User: The target is a two-component system response regulator from unclassified Elusimicrobiota.

Target sequence: MVPSRLRSPNSITTPVPNYGNLEQLPAPLRPLPFQAILKTEMPKKILVAEDEPGYLDLLQISLSTEGYEVIPVDNGSSALKRAVEELPDLVLTDVRMPGLDGYHFAQSLADALGARCPKIIIMTSRDTSSAREKGAAMMSGAHALVQKPFELPELHAKIKALLEEGS

Starting minibinder: DQFFKFDKLEDFEGFDEDDEEFDFFLKRRLKGKKRVRAPFLDDFDEDEVEELGKYMLFQLSKLGKKYTVEFRLERTEAGSKLYVEIEEQ

Co-folded model of the target and the binder:
């Protein structure tokens, strides 16, 4: 008789919940990309509100490449509706959009969702180095600003930092 | 962590008294509340935090009530995170 736990990788004798089939396959036998897949966390969801189609596509591709699930919207009214429906982890919004601008969108979202409000980054062409501009963004409910034009690594770093913090 | 407290008006040279956008968001954020907490991620230095606190207190003074503005500045490798608390006295 072959002892199931000591001599066979197919043998599971523990009463622990099944978090997949990891215990049946020793880690050294798994391919490297397969080990990344064994993480059970769902991808973070980012709503991107940008009315310029080419730039929206660029942001969607860049953020998807970083492993985020991206919800693209091209106007403030659709952005608010989709954010309430989808409950993203983060919203990235341009300040200038048809209908509802980014600051008012941020405030509307904070009002609607309260404690469930996502992290909010506003993209703006305004000078973000001033205390006034940072203060206005804070009071609108935004959690960060990026000044256009920005480098994608800068944006990715802010997104990562905000998603790693609770609130 | 560094802590800053602003509860007295000081000379505010160069501040724009007619900042309708700032006033709109400020009033909306405070509507009916005695305390507001707002975390914000940016690369702050101490001079920027001081200017911000003075600017916020100046704008708050226009609402006809007395406020305290407090900041906690947390420095991380990803940047600075500023936690603000505004409290009506």
């Amino acid at each position: 008789m072959v002892p199931s736990r000591l001599r066979s990788p197919n043998s599971i004798t523990t009463p622990v919940p099944n978090y997949g089939n990891l215990e049946q396959l020793p880690a050294p036998l798994r391919p490297l990309p397969f080990q990344a897949i064994l993480k059970t966390e769902m991808p973070k969801k980012i709503l991107v509100a940008e009315d310029e189609p080419g730039y929206l596509d660029l942001l969607q591709i860049s953020l998807s490449t970083e492993g985020y699930e991206v919800i693209p919207v091209d106007n403030g009214s659709s952005a608010l509706k989709r954010a309430v429906e989808e409950l993203p982890d983060l919203v990235l919004t341009d300040v200038r959009m048809p209908g509802l601008d980014g600051y008012h969108f941020a405030q509307s979202l904070a009002d609607a969702l309260g404690a469930r409000c996502p992290k909010i980054i506003i993209m703006t062409s305004r000078d973000t180095s001033s205390a006034r501009e940072k203060g206005a963004a804070m009071m609108s409910g935004a959690h960060a600003l990026v000044q256009k034009p920005f480098e994608l690594p800068e944006l990715h770093a802010k997104i990562k930092a905000l998603l790693e913090e609770g609130s | 962590d560094q802590f800053f407290k602003f509860d007295k008006l000081e000379d505010f040279e160069g501040f724009d008294e007619d900042d309708e956008e700032f006033d709109f968001f400020l009033k909306r954020r405070l509507k009916g509340k005695k305390r507001v907490r707002a975390p914000f991620l940016d690369d702050f230095d101490e001079d920027e935090v001081e200017e911000l606190g003075k600017y916020m207190l100046f704008q708050l003074s226009k609402l006809g009530k007395k406020y305290t503005v407090e900041f906690r500045l947390e420095r991380t490798e990803a940047g600075s995170k500023l936690y603000v608390e505004i409290e009506e006295q």

Reply: All structures and effects on binding here are a model's predictions, presumably reasonable guesses, and none is measured.

User: In the first round, is binding lost with D42→A in the binder?

Reply: No, predicted binding improves, and this becomes the reference. D42, in the binder's second strand, forms a salt bridge with target K134. Alanine gives that up but still touches the lysine, while binder L41 gains a backbone hydrogen bond to target L145. A smaller side chain may let the strands pair more closely.

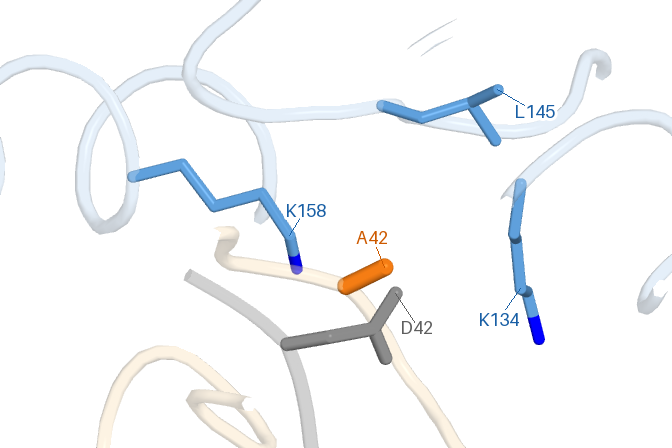
D42→A with target K134, L145 and K158; close-ups show the old side chain in gray, the new in orange and target residues in blue. Throughout, dashed lines are the polar contacts of just the one model drawn; the description keeps to bonds found in a majority of the models.

User: How would you characterise the impact of E48→Y on the bound state?

Reply: The modelled complex is strongly destabilised, so the reference stands. E48, in the binder's second helix, hydrogen-bonds to target S130 and pairs with K134's charge. Tyrosine loses both interactions and rests against target S129. Its bulky ring probably fits this polar spot poorly.

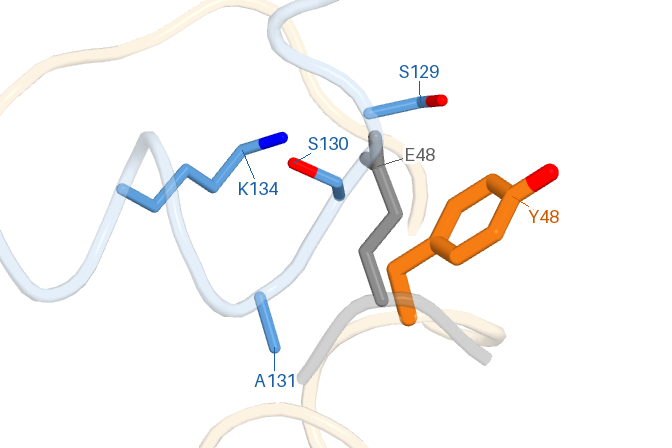
E48→Y with target S129, S130, A131 and K134.

User: Does D16→Q compromise recognition of the target?

Reply: No, predicted recognition is essentially unaffected, and the edit is set aside. This binder loop aspartate only grazes target R132, and glutamine makes no lasting contact, so little seems to be at stake.

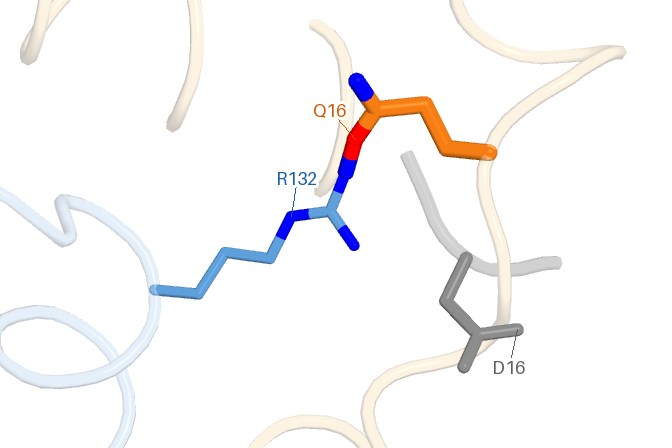
D16→Q with target R132, the old binder overlaid on the new pose.

User: Is L26→F tolerated without loss of affinity?

Reply: Yes, predicted affinity is about the same, and the reference keeps leucine. From the binder's first helix, either side chain lies against target M139. The flexible methionine apparently accepts both hydrophobic shapes.

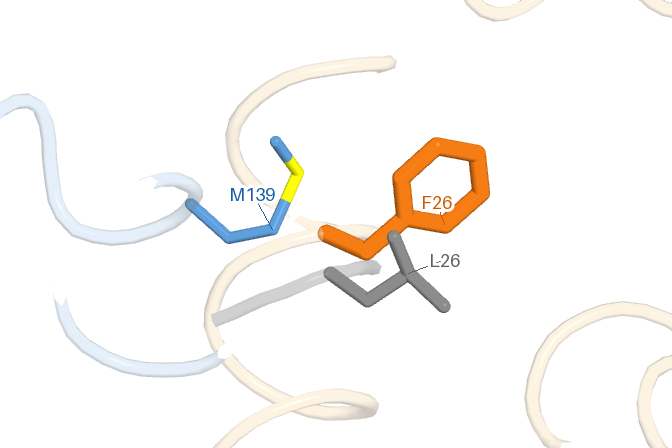
L26→F with target M139.

User: Is binding lost with L52→T?

Reply: No, it is expected to be preserved, and the reference is unchanged. In the binder's second helix, leucine touches target G135, whereas threonine touches A131. One small contact seems to substitute for another.

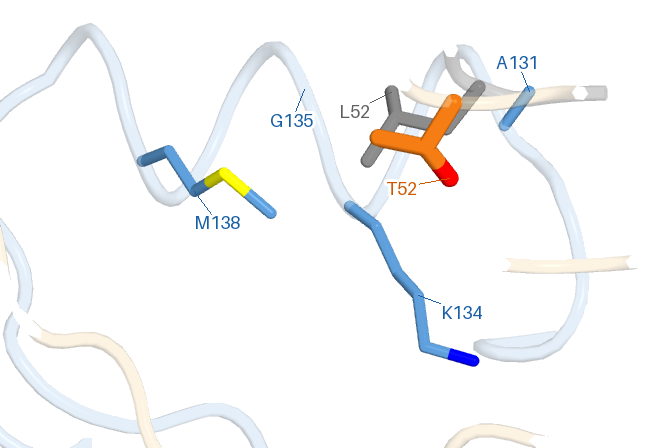
L52→T with target A131, K134, G135 and M138.

User: What does P39→H do to the bound state?

Reply: It stabilises the predicted complex and is carried forward. Proline, in the binder's second strand, only brushes target A142 and H143. Histidine hydrogen-bonds to target E165, and binder R28 gains a hydrogen bond to target Q107. These bonds may help, as may removing a proline, which generally suits strands poorly.

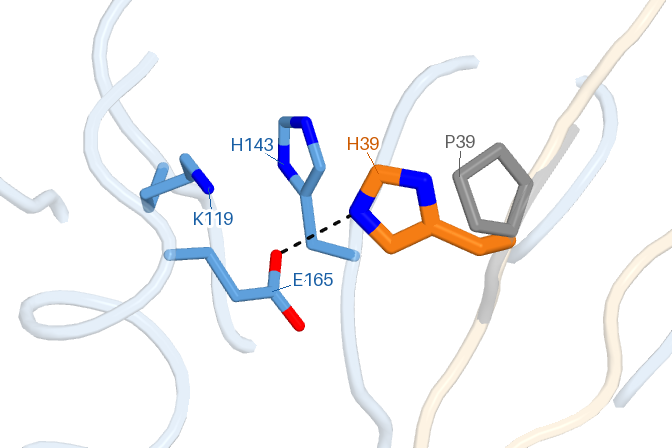
P39→H with target K119, H143 and E165.

User: On this reference, does E48→Y compromise recognition?

Reply: Yes, predicted recognition again suffers badly, and the edit is dropped. Tyrosine now touches target A131 and K134 and hydrogen-bonds to A131's backbone, but the salt bridge to K134 is gone. Binder F22 and R29 also lose contacts, suggesting that accommodating the ring disturbs the wider interface.

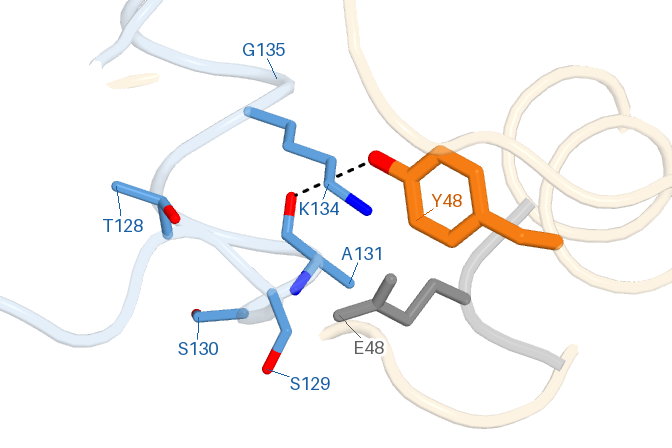
E48→Y with target T128 through A131, K134 and G135.

User: Is E48→R tolerated without loss of affinity?

Reply: No, computed affinity falls steeply, so glutamate stays. Arginine gives up the salt bridge and scarcely reaches target S129, while binder L41 loses its backbone bond to target L145. A long, positive side chain is probably unwelcome beside target K134.

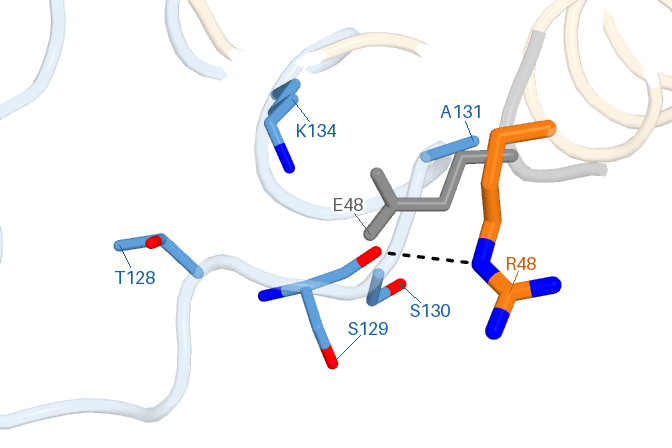
E48→R with target T128 through A131 and K134.

User: Is binding lost with F25→Y?

Reply: Yes, predicted binding declines, and the reference holds. F25, in the binder's first helix, nestles among target Y103, H104, Q107, M139 and S140. Tyrosine adds hydrogen bonding to H104 but loses contact with Q107. The hydroxyl may cost more in fit and shed water than its bonding repays.

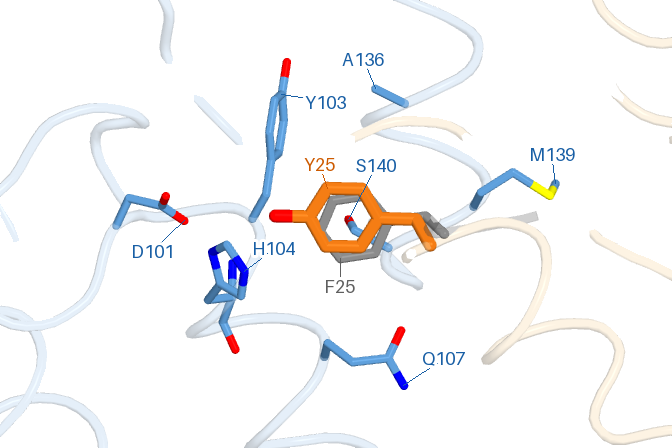
F25→Y with target Y103, H104, Q107, M139 and S140.

User: How does E21→L affect the bound state?

Reply: Its modelled stability hardly changes, and the edit is not kept. This glutamate in the binder's first helix touches target Y103 and forms a salt bridge with R126. Leucine keeps Y103 and adds target A136, perhaps offsetting the lost charge pair with hydrophobic contact.

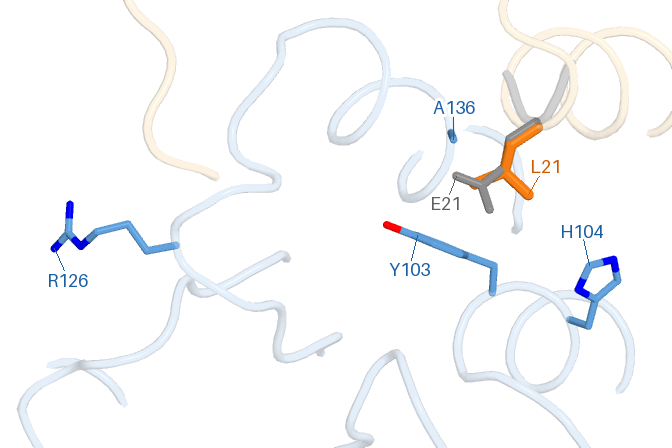
E21→L with target Y103, H104, R126 and A136.

User: Does F15→M/F25→Y/E48→R/Y55→Q compromise recognition?

Reply: Yes, severely in the prediction, and the reference stays. Binder F15 grazes target R132 and Y55 leans on it, but neither replacement holds a contact. Y25 keeps the phenylalanine's neighbours and hydrogen-bonds to the backbone of target H104. R48 bonds to the backbone of target S129 but brings positive charge near K134. F25→Y and E48→R each hurt alone and probably contribute, while the other edits' shares are unknown.

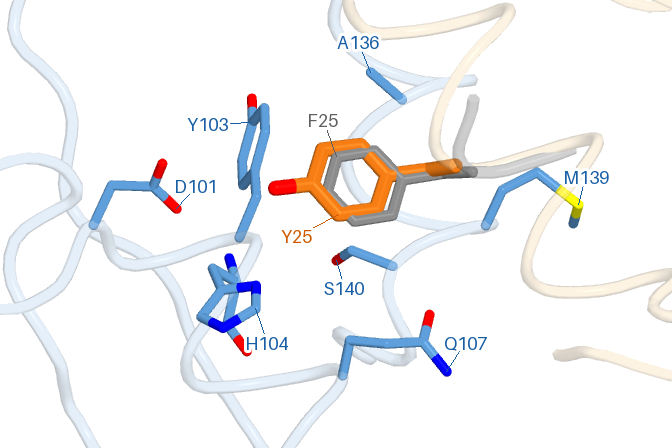
F25→Y, from the combined edits, with target Y103, H104, Q107, M139 and S140.

User: Is E21→D tolerated without loss of affinity?

Reply: Yes, expected affinity is about level, and the reference keeps glutamate. The shorter acid still touches target Y103 but loses the salt bridge to R126. Together with the leucine result, this suggests that bridge is dispensable.

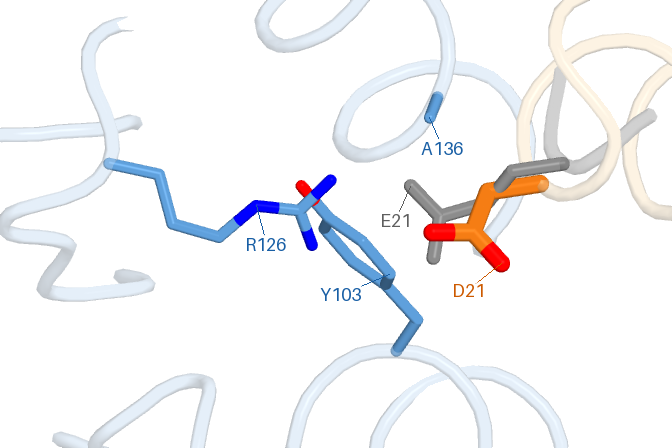
E21→D with target Y103, R126 and A136.

User: Is binding lost with R28→K/F40→L/E48→L/Q59→R?

Reply: No, predicted binding improves, making this the reference. K28, in the binder's first helix, keeps the salt bridge to target D111 and contact with Q107, though not the hydrogen bond. In the second strand, L40 fills the same site as phenylalanine, among target K134, A137, M138 and A142 through L145. L48 trades its salt bridge for contact with target S129 and K134, and position 59 makes no steady contact before or after. Binder H39 loses its bond to target E165. The contacts don't explain the gain, and no single edit can take the credit.

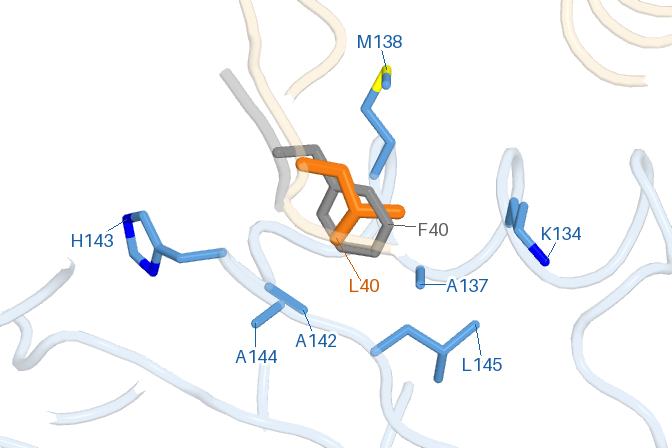
F40→L, from the combined edits, with target K134, A137, M138 and A142 through L145.

User: How would you characterise the impact of A42→L on the bound state?

Reply: The computed complex is destabilised, so alanine stays. Leucine still touches target K134, but binder L40 loses contact with target A137 and L145, and binder L41 with target A144. The extra bulk may push the strand away, consistent with alanine also outperforming aspartate.

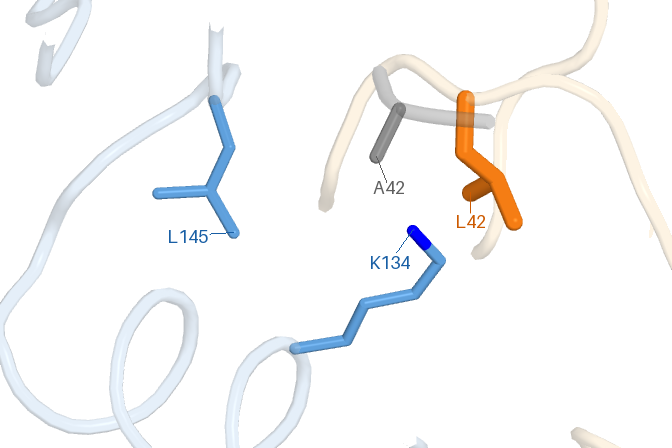
A42→L with target K134 and L145.

User: Does R29→K compromise recognition?

Reply: No, modelled recognition is much the same, and arginine is retained. Both side chains reach from the binder's first helix to target M139, probably through their hydrocarbon stems, so the kind of charged tip seems to matter little.

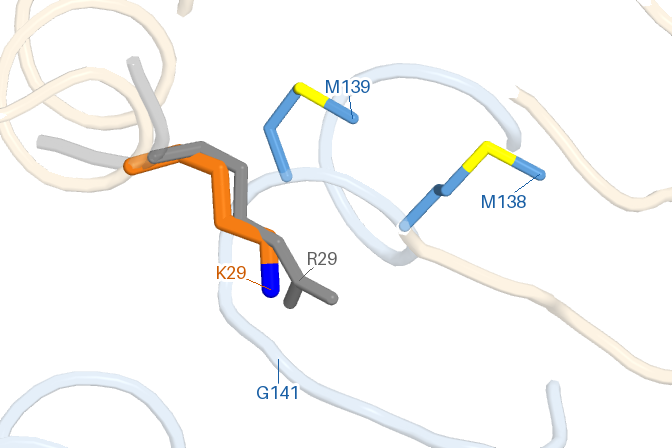
R29→K with target M138, M139 and G141.

User: Is L48→D tolerated without loss of affinity?

Reply: Yes, predicted affinity is about unchanged, and leucine stays. Aspartate exchanges leucine's contacts with target S129 and K134 for a salt bridge to K134. That lysine apparently accepts either an acid at its tip or a modest hydrophobic partner along its stem.

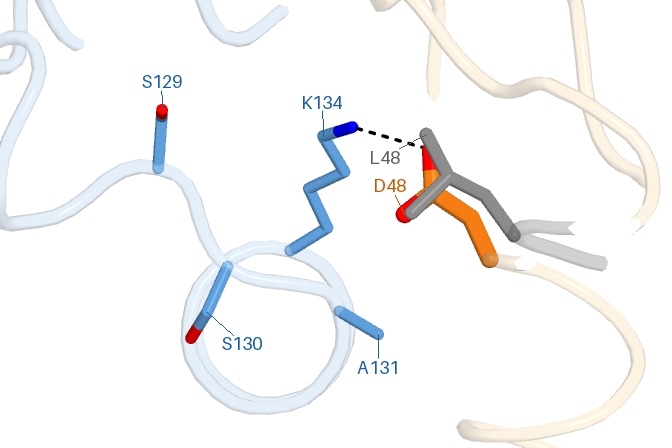
L48→D with target S129, S130, A131 and K134.

User: Which design is best overall?

Reply: The one from round thirteen, carrying R28→K/P39→H/F40→L/D42→A/E48→L/Q59→R. It is predicted to bind far better than the start, with a confidently modelled interface.

Final sequence: DQFFKFDKLEDFEGFDEDDEEFDFFLKKRLKGKKRVRAHLLADFDEDLVEELGKYMLFRLSKLGKKYTVEFRLERTEAGSKLYVEIEEQ

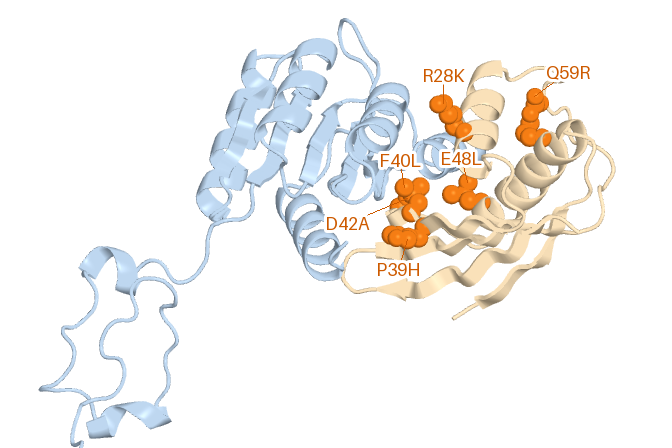
The final complex, with the target pale blue, the binder pale orange and side chains that differ from the start as orange spheres.

User: What does this target want from a binder?

Reply: The predictions favor hydrophobic cover for the target helix bearing G135, M138 and M139, supplied by binder F22, L26, M56, L82, V84 and I86, although of these only L26 is varied here. Beside it, they favor phenylalanine at binder 25, against target Y103, H104 and Q107, and leucine or phenylalanine at 40. Binder L41 pairs its backbone with target H143 and L145, and the neighbouring strand positions do best with alanine at 42 and histidine at 39.

Facing target K134, binder 48 can be an acid or leucine. Both arginine and lysine at binder 28 pair with target D111, while positions 16, 21, 26, 29 and 52 accept the substitutions tried. The predictions argue against tyrosine or arginine at 48, a hydroxyl on the ring at 25, and side chains larger than alanine at 42.